Designing an antibody against an ABM domain-containing protein

The target is an ABM domain-containing protein, or one domain of it: MYLVVFRNRKRADIDSAAYAADADRMDELARAQPGFLSFKSYVADDGEVIALSEWADEAAALAWRRVAEHAEVQAKGRRDYYESYTLFAGTPGRVHRFPSEPTDGAEPADRAEPC

The starting antibody Fv, numbered sequentially along each chain, is: VH: DVQLQESGPSLVKPSQTLSLTCSVTGDSYSNSQISWIRKFPGNRLEYMGYVQYNGEIKYNPSLKSRISITRDTSKNQYYLDLNSVTTEDTATYYCANNGGLYWGQGTLVTVSA VL: DIVLTQSPATLSVTPGNSVSLSCRASQSVLIALHWYQQKSHESPRLLIKYADELHSGIPSRFSGSGSGTDFTLSINSVETEDFGMYFCQQAVKFPFTFGGGTKLEIK

Structure prediction before any mutation:
């Protein structure tokens, strides 16, 4: 697994409809790439955004970046949406999921709160 | 290296279900997406569907509800079912990984009465 | 669906000469355009990925160019093992689609 986290703040004076259309296009494009696992954006109360994508490996994430860079060049001016951003990328040292992946043949119990 | 191999019947009767297996061996890194692709007589290729590493499945709308793709990750096997076949489903069927980095040898399936 | 139109349908060439194969997309596929070779009774072989990236193990006489809607596969000094079918494929929008192919044959 390889994670890419784009933490950003948008400029106050951007065209919100244009941004939303560009963001939707990039989401669709990412989902079409080999090795894509997941993508989701989160907005904090103060307006800061975290866009989190998960990829099978670094090679898949690098291939995605190459495609995304080409799309950004064609979009011209869209680089000016952000007041600030930080990109984090890497392989997580530990991954823990709750609940676990389902087991074959087991009937799931209706269960209480996880730890 | 990754090796993919298709297996299943070479002859299927109209209205039956075509069922194929893709067995994948080698480096598990290269199995992030497994696709089913078929080649009709006359060299037309059709991308039938895929399963992603995360289990997400996509089907070509041209196949609608006739297609089913499943997998067994413990055996590293991927399955294609195509229901209600007609002679127009006669094709060579391939499985491929990561958008076509490696392809299986292909298996010719003839649909004939 | 995104339509890929390959031209010419058939290209006759004397070994040693150079050729170019065209693939045109009905809408932009950015650089997510791949080229495959398929010889008789063989499975497709990836030649070029992402428009211009030569796949590992493919001879350097093969090259790709283009972006958006117009793409070219070039073969410099065609060899006898190069005869066969050539397909382009887009990987931008599902369902992924293939061109109709160009047959490269001996003149």
């Amino acid at each position: 697994m390889y994670l890419v986290v784009f933490r950003n703040r948008k400029r106050a004076d951007i065209d919100s409809a244009a941004y939303a259309a560009d963001a939707d296009r990039m989401d669709e494009l990412a989902r079409a790439q080999p090795g894509f696992l997941s993508f989701k954006s989160y907005v904090a109360d103060d307006g800061e955004v975290i866009a989190l994508s998960e990829w099978a490996d670094e090679a898949a994430a690098l291939a995605w970046r190459r495609v995304a860079e080409h799309a950004e060049v064609q979009a011209k001016g869209r680089r000016d949406y952000y007041e600030s951003y930080t990109l984090f990328a890497g392989t997580p040292g530990r991954v823990h999921r709750f609940p676990s992946e389902p087991t074959d043949g087991a009937e799931p119990a209706d269960r209480a709160e996880p730890c | 290296d990754v090796q993919l191999q298709e297996s299943g019947p070479s002859l299927v009767k109209p209205s039956q279900t075509l069922s194929l297996t893709c067995s994948v061996t080698g480096d598990s890194y290269s199995n992030s997406q497994i696709s089913w692709i078929r080649k009709f007589p006359g060299n037309r290729l059709e991308y039938m569907g895929y399963v992603q590493y995360n289990g997400e499945i996509k089907y070509n709308p041209s196949l609608k509800s006739r297609i089913s793709i499943t997998r067994d990750t413990s055996k590293n096997q991927y399955y294609l079912d195509l229901n209600s076949v007609t002679t127009e489903d006669t094709a060579t069927y391939y499985c491929a990984n990561n958008g076509g980095l490696y392809w299986g040898q292909g298996t010719l399936v003839t649909v004939s009465a | 669906d995104i339509v890929l139109t390959q031209s010419p349908a058939t290209l006759s060439v004397t070994p040693g000469n150079s050729v170019s194969l065209s693939c045109r997309a009905s809408q932009s596929v950015l650089i997510a355009l791949h080229w495959y070779q398929q010889k008789s009774h063989e499975s497709p072989r990836l030649l070029i990925k992402y428009a211009d990236e030569l796949h590992s193990g493919i001879p350097s006489r093969f090259s790709g160019s283009g972006s958006g809607t117009d793409f070219t596969l070039s073969i410099n000094s065609v060899e006898t093992e190069d005869f066969g079918m050539y397909f382009c494929q887009q990987a931008v929008k599902f369902p992924f689609t293939f061109g109709g192919g160009t047959k490269l044959e001996i003149k």

All structures and all gains or losses in binding described here are computed predictions, with no measurement to confirm them.

What happens with heavy E56M + light A91F? Heavy Glu56 has no lasting contact with the target, and light Ala91 only grazes target Ala32 and Gln33. Predicted binding is greatly improved, and this design becomes the parent sequence, on which further mutations are made.

The antibody shifts, and light Phe91 lies against target Gln33 and Pro34, with a backbone hydrogen bond to Gln33. Heavy Met56 reaches target Pro108, heavy Ser32 meets target Gly35, and heavy Gln52 hydrogen-bonds to the backbone of target Arg31. The phenyl ring probably fills space that alanine leaves empty, although either mutation could contribute.

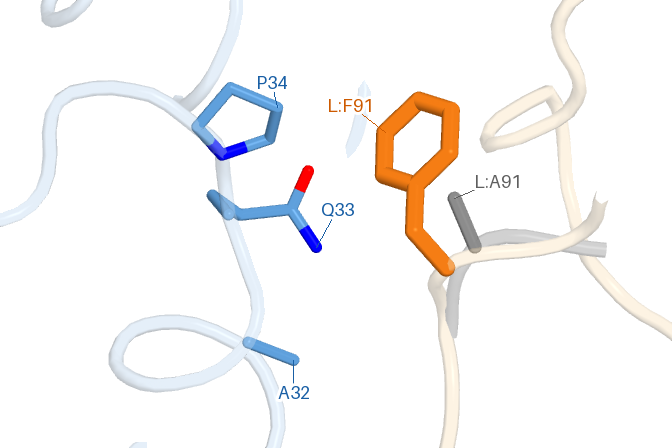
Light A91F is shown with the old side chain in gray, the new one in orange, and target Ala32, Gln33 and Pro34 in blue. These views use one predicted model apiece and draw its polar contacts as dashes; a bond that most other predictions lack is treated as absent in the text.

How does heavy N31Y + heavy N54S + light Y50W fare? Heavy Asn31 makes no steady contact, heavy Asn54 brushes several target residues around Leu37, and light Tyr50 rests on target Ala63 and Val67. The modelled interface improves, and all three mutations join the parent sequence.

Light Trp50 keeps target Ala63, trades Val67 for Pro34 and hydrogen-bonds to Gln33. Heavy Tyr31 finds no steady partner, heavy Ser54 touches only lightly, and heavy Ser32 leaves target Gly35. Tryptophan is the likeliest contributor, since its broad ring and NH donor can bridge the target's helix and loop, but it is not tested alone.

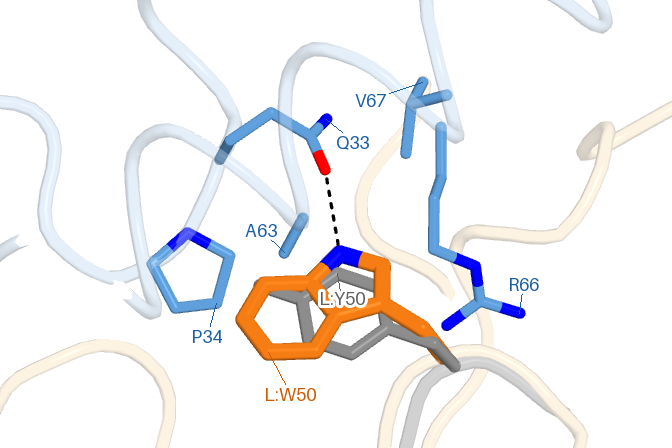
Light Y50W is shown with target Gln33, Pro34, Ala63, Arg66 and Val67.

What follows from light L30F + I31H + W50V? Light Leu30 sits against target Leu29, His70 and Ala71, light Ile31 against target Arg66, Val67 and His70, and light Trp50 against target Gln33, Pro34 and Ala63. Predicted binding is sharply reduced, so the parent sequence stays. No reliable pose emerges to explain why. Two rings may fit the helical surface less well than branched aliphatic side chains, and valine lacks tryptophan's reach.

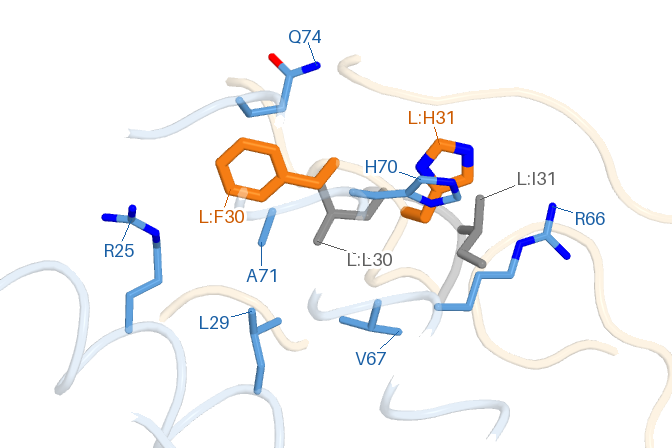
Light L30F + I31H appears with target residues including Leu29, Arg66, Val67 and His70.

And light L30F + F91I? Light Leu30 contacts target Leu29, His70 and Ala71, while light Phe91 covers target Pro34 and bonds through its backbone to Gln33. The pair is predicted to diminish binding greatly and is dropped. Both new residues keep those partners, and light Trp50 and heavy Gly55 even gain contacts, so the contacts do not explain the loss. Touching the same residues may not mean fitting them equally well.

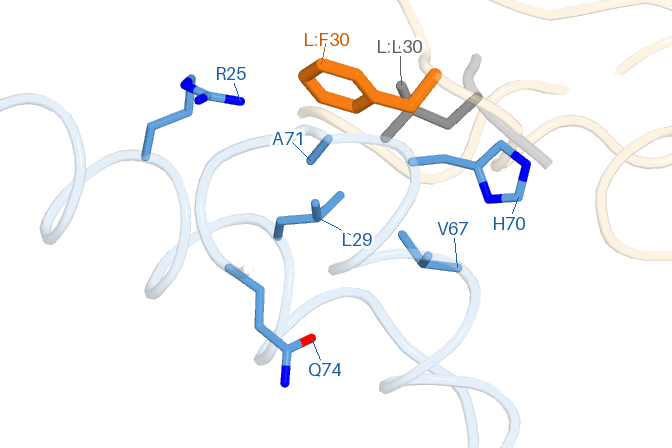
Light L30F is drawn among target residues including Leu29, His70 and Ala71.

What does light W50M + V92Y do? Light Trp50 spans target Gln33, Pro34 and Ala63, and light Val92 leans on target Leu29. The modelled interface deteriorates severely, and the parent sequence is kept. Light Met50 touches target Ala63 and Val67 but lets go of Gln33 and Pro34. Light Tyr92 retains target Leu29 and adds a hydrogen bond to Arg25. Losing hold of the loop plausibly costs more than this bond returns, though the bulkier tyrosine could also be a burden.

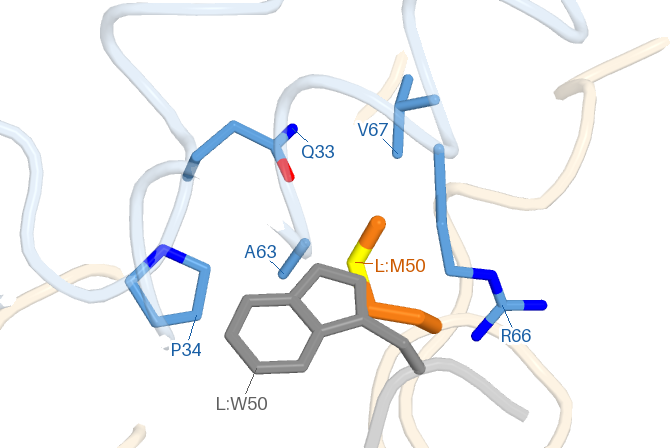
Light W50M appears beside target Gln33, Pro34, Ala63, Arg66 and Val67.

How about heavy Y31A + S32V? Heavy Tyr31 has no steady partner, and heavy Ser32 rests on target Leu37. Predicted binding is reduced, and neither mutation is kept. Neither new residue holds a contact, and the salt bridge from heavy Arg71 to target Asp104 disappears. Branched valine may sit poorly where serine fits, or the pair may disturb the positioning of nearby residues.

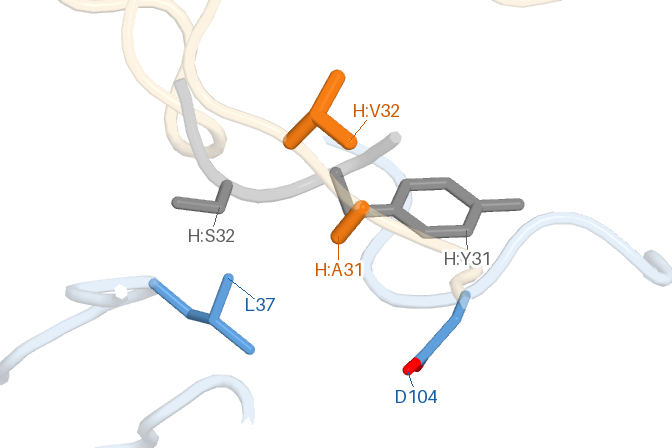
Heavy Y31A + S32V is shown with target Leu37 and Asp104, with the old binder laid onto the new pose.

What comes of heavy Y29K + light I31D? Heavy Tyr29 makes no lasting target contact, whereas light Ile31 lies along target Arg66, Val67 and His70. This design is predicted to diminish binding heavily and is set aside. It yields no dependable pose. Even with target Arg66 nearby, aspartate probably pays a price for shedding water against Val67, and the lost tyrosine may have supported its own antibody loop.

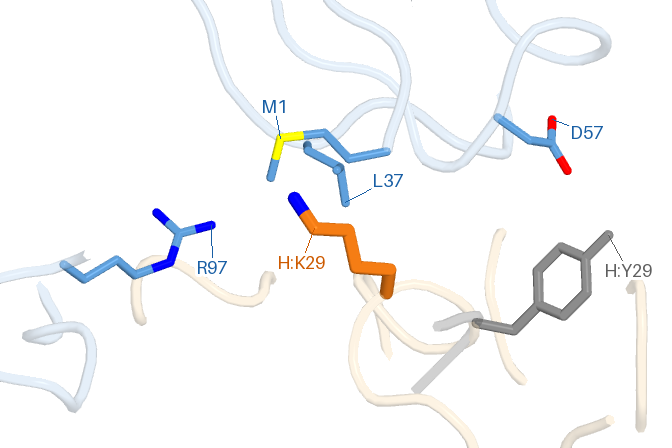
Heavy Y29K is laid onto the earlier design's pose, with target Met1, Leu37, Asp57 and Arg97.

Where does light F91Y + F96W lead? Light Phe91 engages target Gln33 and Pro34, and light Phe96 presses on target Ala32. Predicted binding is much reduced, leaving the parent sequence in place. The complex cannot be modelled with confidence. Both mutations preserve an aromatic ring but add bulk and a polar group, which a close fit around target Ala32 and Pro34 might not accommodate.

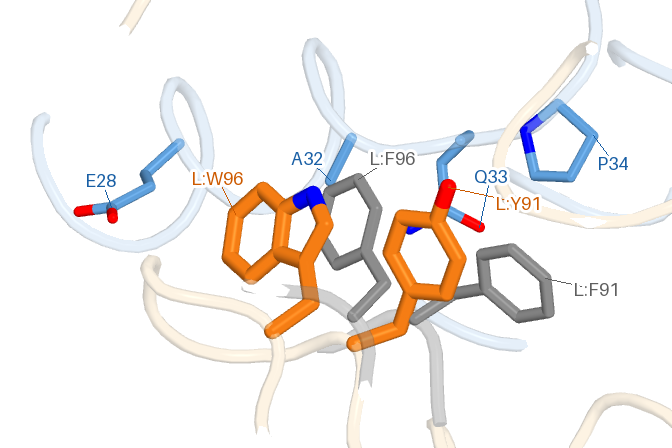
Light F91Y + F96W is drawn with target Glu28, Ala32, Gln33 and Pro34.

What is the effect of heavy Q52D + light S28Y + light W50S? Heavy Gln52 bonds to the backbone of target Arg31 and touches Phe36, light Ser28 skims target Gln74, and light Trp50 meets target Gln33, Pro34 and Ala63. The modelled interface deteriorates greatly, and the design is discarded. With no trustworthy pose, the cause is uncertain, but shortening two side chains that each supply packing and a hydrogen bond is a reasonable suspect.

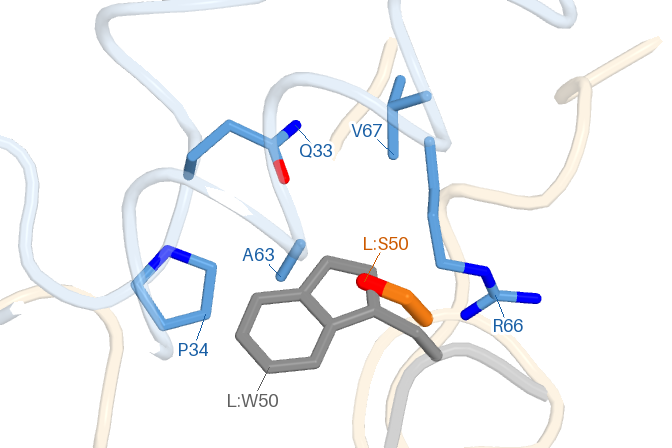
Light W50S is shown near target Gln33, Pro34, Ala63, Arg66 and Val67.

How does the interface respond to heavy S30R + light A32L + light W50Y? Heavy Ser30 has no steady contact, light Ala32 just reaches target Gln33, and light Trp50 bonds to that glutamine while covering target Pro34 and Ala63. Predicted binding is strongly reduced, and the parent sequence stands.

Heavy Arg30 forms a salt bridge with target Asp104, but heavy Arg71 loses its own. Light Leu32 meets target Val67, and light Tyr50 meets target Ala63 and Val67. The antibody moves, separating light Leu30 from target Leu29 and breaking the bond from light Phe91 to target Gln33. The new contacts seem to come at the expense of established ones.

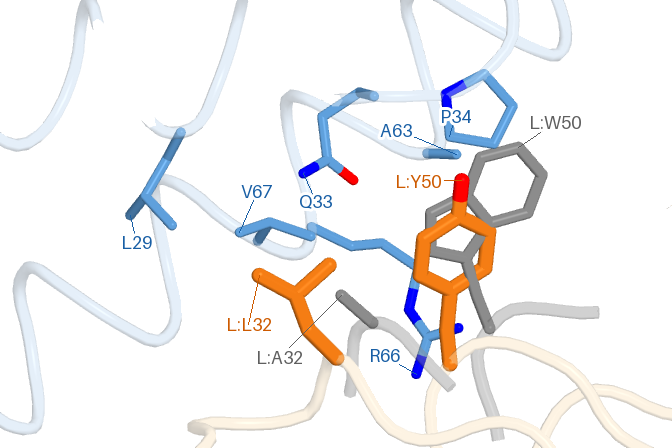
Light A32L + W50Y appears with target residues including Gln33, Pro34, Ala63 and Val67.

What if heavy Y31N + light W50Y + light F91A restores three starting residues? Heavy Tyr31 has no steady partner, while light Trp50 and Phe91 both engage target Gln33 and Pro34. The reversal is predicted to diminish binding substantially and is not adopted. Heavy Asn31 stays unengaged, and light Tyr50 keeps all of tryptophan's partners here. Light Ala91 preserves the backbone hydrogen bond but loses target Pro34, suggesting that this bond alone cannot stand in for the ring, although the other mutations may share the cost.

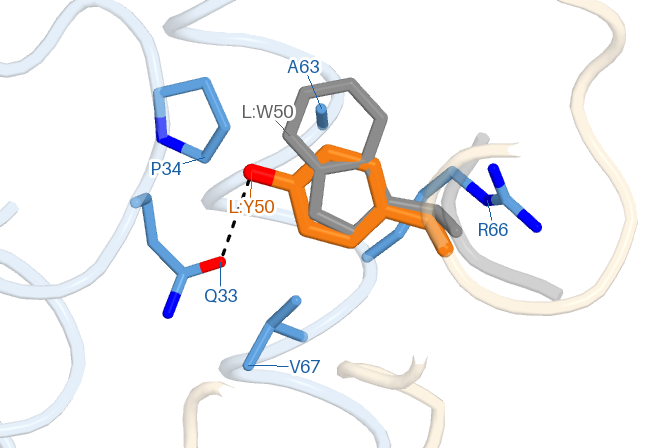
Light W50Y is drawn with target Gln33, Pro34, Ala63, Arg66 and Val67.

What about heavy S54L + light F91A? Heavy Ser54 brushes target Leu37, Thr103, Gly105 and Glu107, and light Phe91 holds target Gln33 and Pro34. The modelled interface deteriorates sharply, so nothing is carried forward. Heavy Leu54 settles against target Ser38, but light Ala91 only grazes target Ala32 and Gln33. This again points toward a need for the ring, without clearing the leucine of blame.

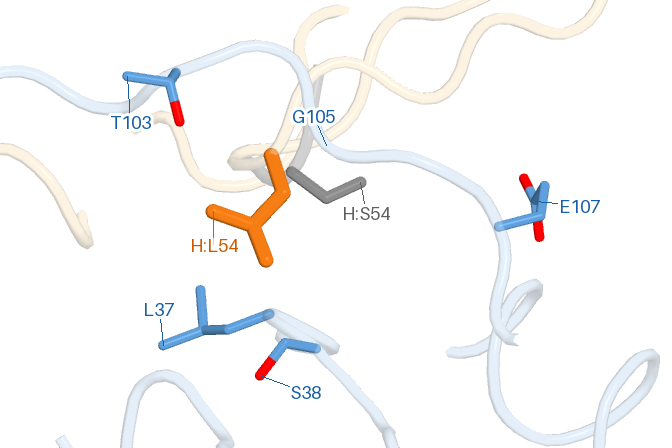
Heavy S54L is shown with target Leu37, Ser38, Thr103, Gly105 and Glu107.

How does light W50Y + F91I compare? Both outgoing residues hydrogen-bond to target Gln33 and lie against Pro34, and light Trp50 also touches target Ala63. Predicted binding is reduced, and the parent sequence remains. Both hydrogen bonds survive and light Ile91 still reaches target Pro34, while light Tyr50 exchanges that proline for target Val67. Smaller side chains may cover the loop less fully. The loss is milder than with light L30F + F91I, hinting that light Phe30 carries a cost of its own.

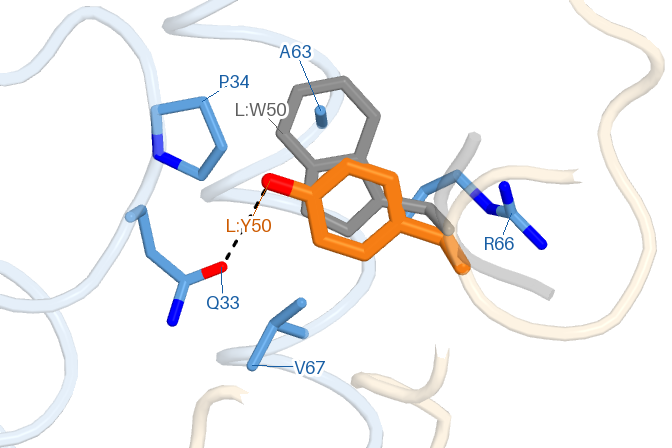
Light W50Y appears among target Gln33, Pro34, Ala63, Arg66 and Val67.

What results from light L30I + F91L? Light Leu30 nestles against target Leu29, His70 and Ala71, and light Phe91 contacts target Gln33 and Pro34. Predicted binding is greatly reduced, and the design is dropped. Light Ile30 swaps target Leu29 for Gln74, while light Leu91 loses both loop contacts and merely skims target Leu29 and Ala32. New hydrogen bonds from heavy Ser32 and Gln52 apparently fail to compensate. Shape seems to matter here as well as hydrophobicity.

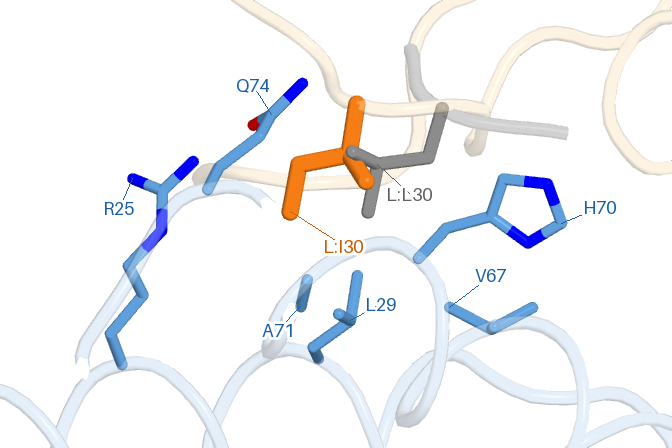
Light L30I is drawn with target residues including Leu29, His70, Ala71 and Gln74.

And if the same positions become light L30F + F91P? The leucine being replaced touches target Leu29, His70 and Ala71, and the phenylalanine touches target Gln33 and Pro34. The modelled interface deteriorates severely, and the parent sequence is retained. No convincing pose is found. Proline restricts the backbone and lacks an amide hydrogen, so it may distort the antibody loop, while light Phe30 may add crowding.

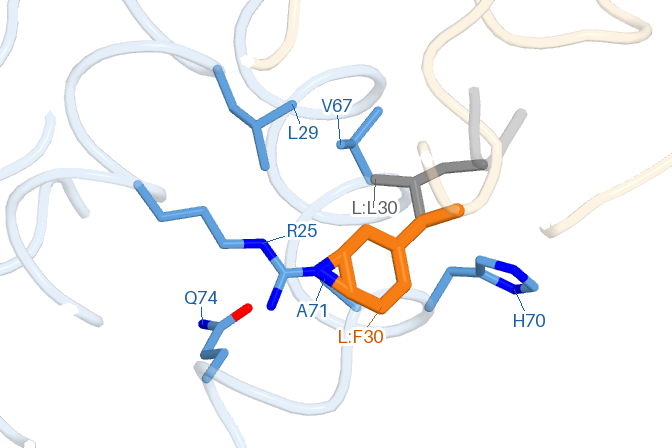
Light L30F appears near target residues including Leu29, His70 and Ala71.

What does heavy S32A + light F96R bring? Heavy Ser32 contacts target Leu37, and light Phe96 covers target Ala32. These mutations are predicted to diminish binding greatly and are left behind. Heavy Ala32 only brushes target Phe36, while light Arg96 forms a salt bridge with target Glu28. The antibody shifts and gains heavy-chain hydrogen bonds, but light Leu30 loses target Leu29, His70 and Ala71. The added polar contacts probably cannot repay the lost packing.

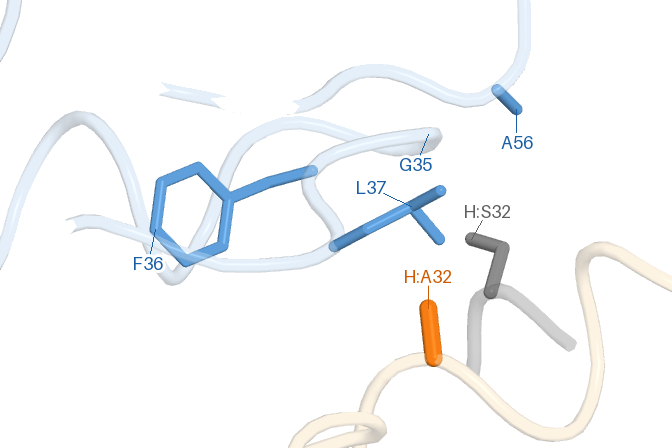
Heavy S32A is shown with target Gly35, Phe36, Leu37 and Ala56.

How does light S28P + L30I turn out? Light Ser28 grazes target Gln74, and light Leu30 rests on target Leu29, His70 and Ala71. Predicted binding is reduced, so the parent sequence holds. Light Pro28 has no steady partner, while light Ile30 keeps leucine's contacts and adds target Val67. The contacts offer no clear explanation, though proline or the altered branching might strain the antibody loop.

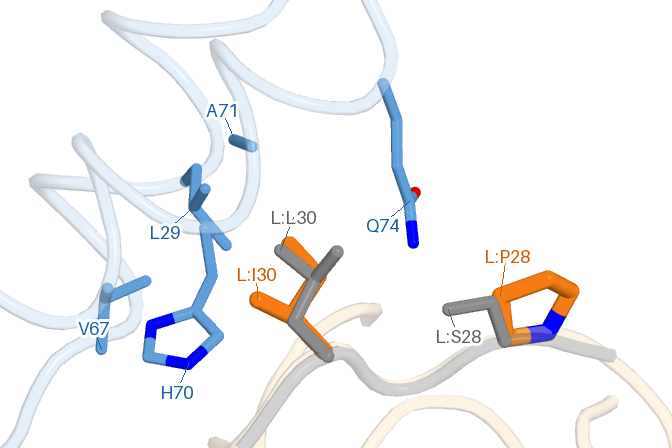
Light S28P + L30I is drawn with target Leu29, Val67, His70, Ala71 and Gln74.

The best design overall is the second, carrying heavy N31Y + N54S + E56M and light Y50W + A91F. Its predicted binding is greatly improved over the start, and its interface is modelled with moderate confidence.

Its sequence is: VH: DVQLQESGPSLVKPSQTLSLTCSVTGDSYSYSQISWIRKFPGNRLEYMGYVQYSGMIKYNPSLKSRISITRDTSKNQYYLDLNSVTTEDTATYYCANNGGLYWGQGTLVTVSA VL: DIVLTQSPATLSVTPGNSVSLSCRASQSVLIALHWYQQKSHESPRLLIKWADELHSGIPSRFSGSGSGTDFTLSINSVETEDFGMYFCQQFVKFPFTFGGGTKLEIK

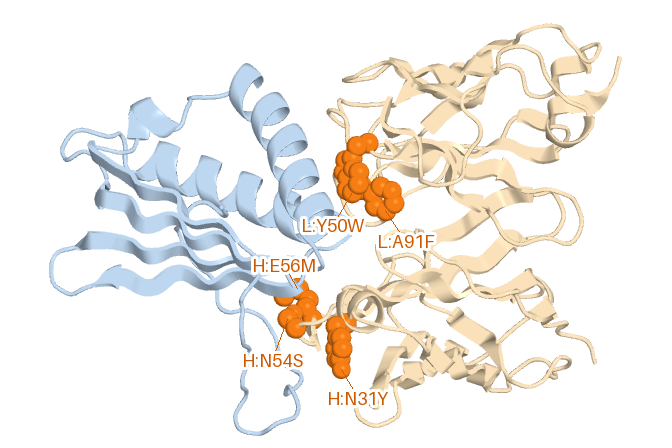
The whole final complex is shown with the target in pale blue, the binder in pale orange and the side chains that differ from the start as orange spheres.

The predictions favor a binder that covers target Gln33 and Pro34 with large aromatic side chains: light Trp50, which also reaches target Ala63, and light Phe91, which pairs ring packing with a backbone hydrogen bond. Around them, they favor aliphatic light Leu30, Ile31 and Val92 against the target's helices, and light Phe96 over target Ala32. Because every design changes several residues, these individual preferences are inferences.

On the heavy chain, the favored model places small Ser32 and aromatic Tyr53 against target Leu37, with heavy Gln52 donating a hydrogen bond to the backbone of target Arg31. Salt bridges join light Asp52 and Glu53 to target Arg66, and heavy Arg71 to target Asp104, although no design mutates these charged residues or heavy Tyr53. The predictions argue against shrinking light Trp50 or Phe91, putting extra bulk or charge into the neighboring hydrophobic positions, and trading established packing for a new salt bridge.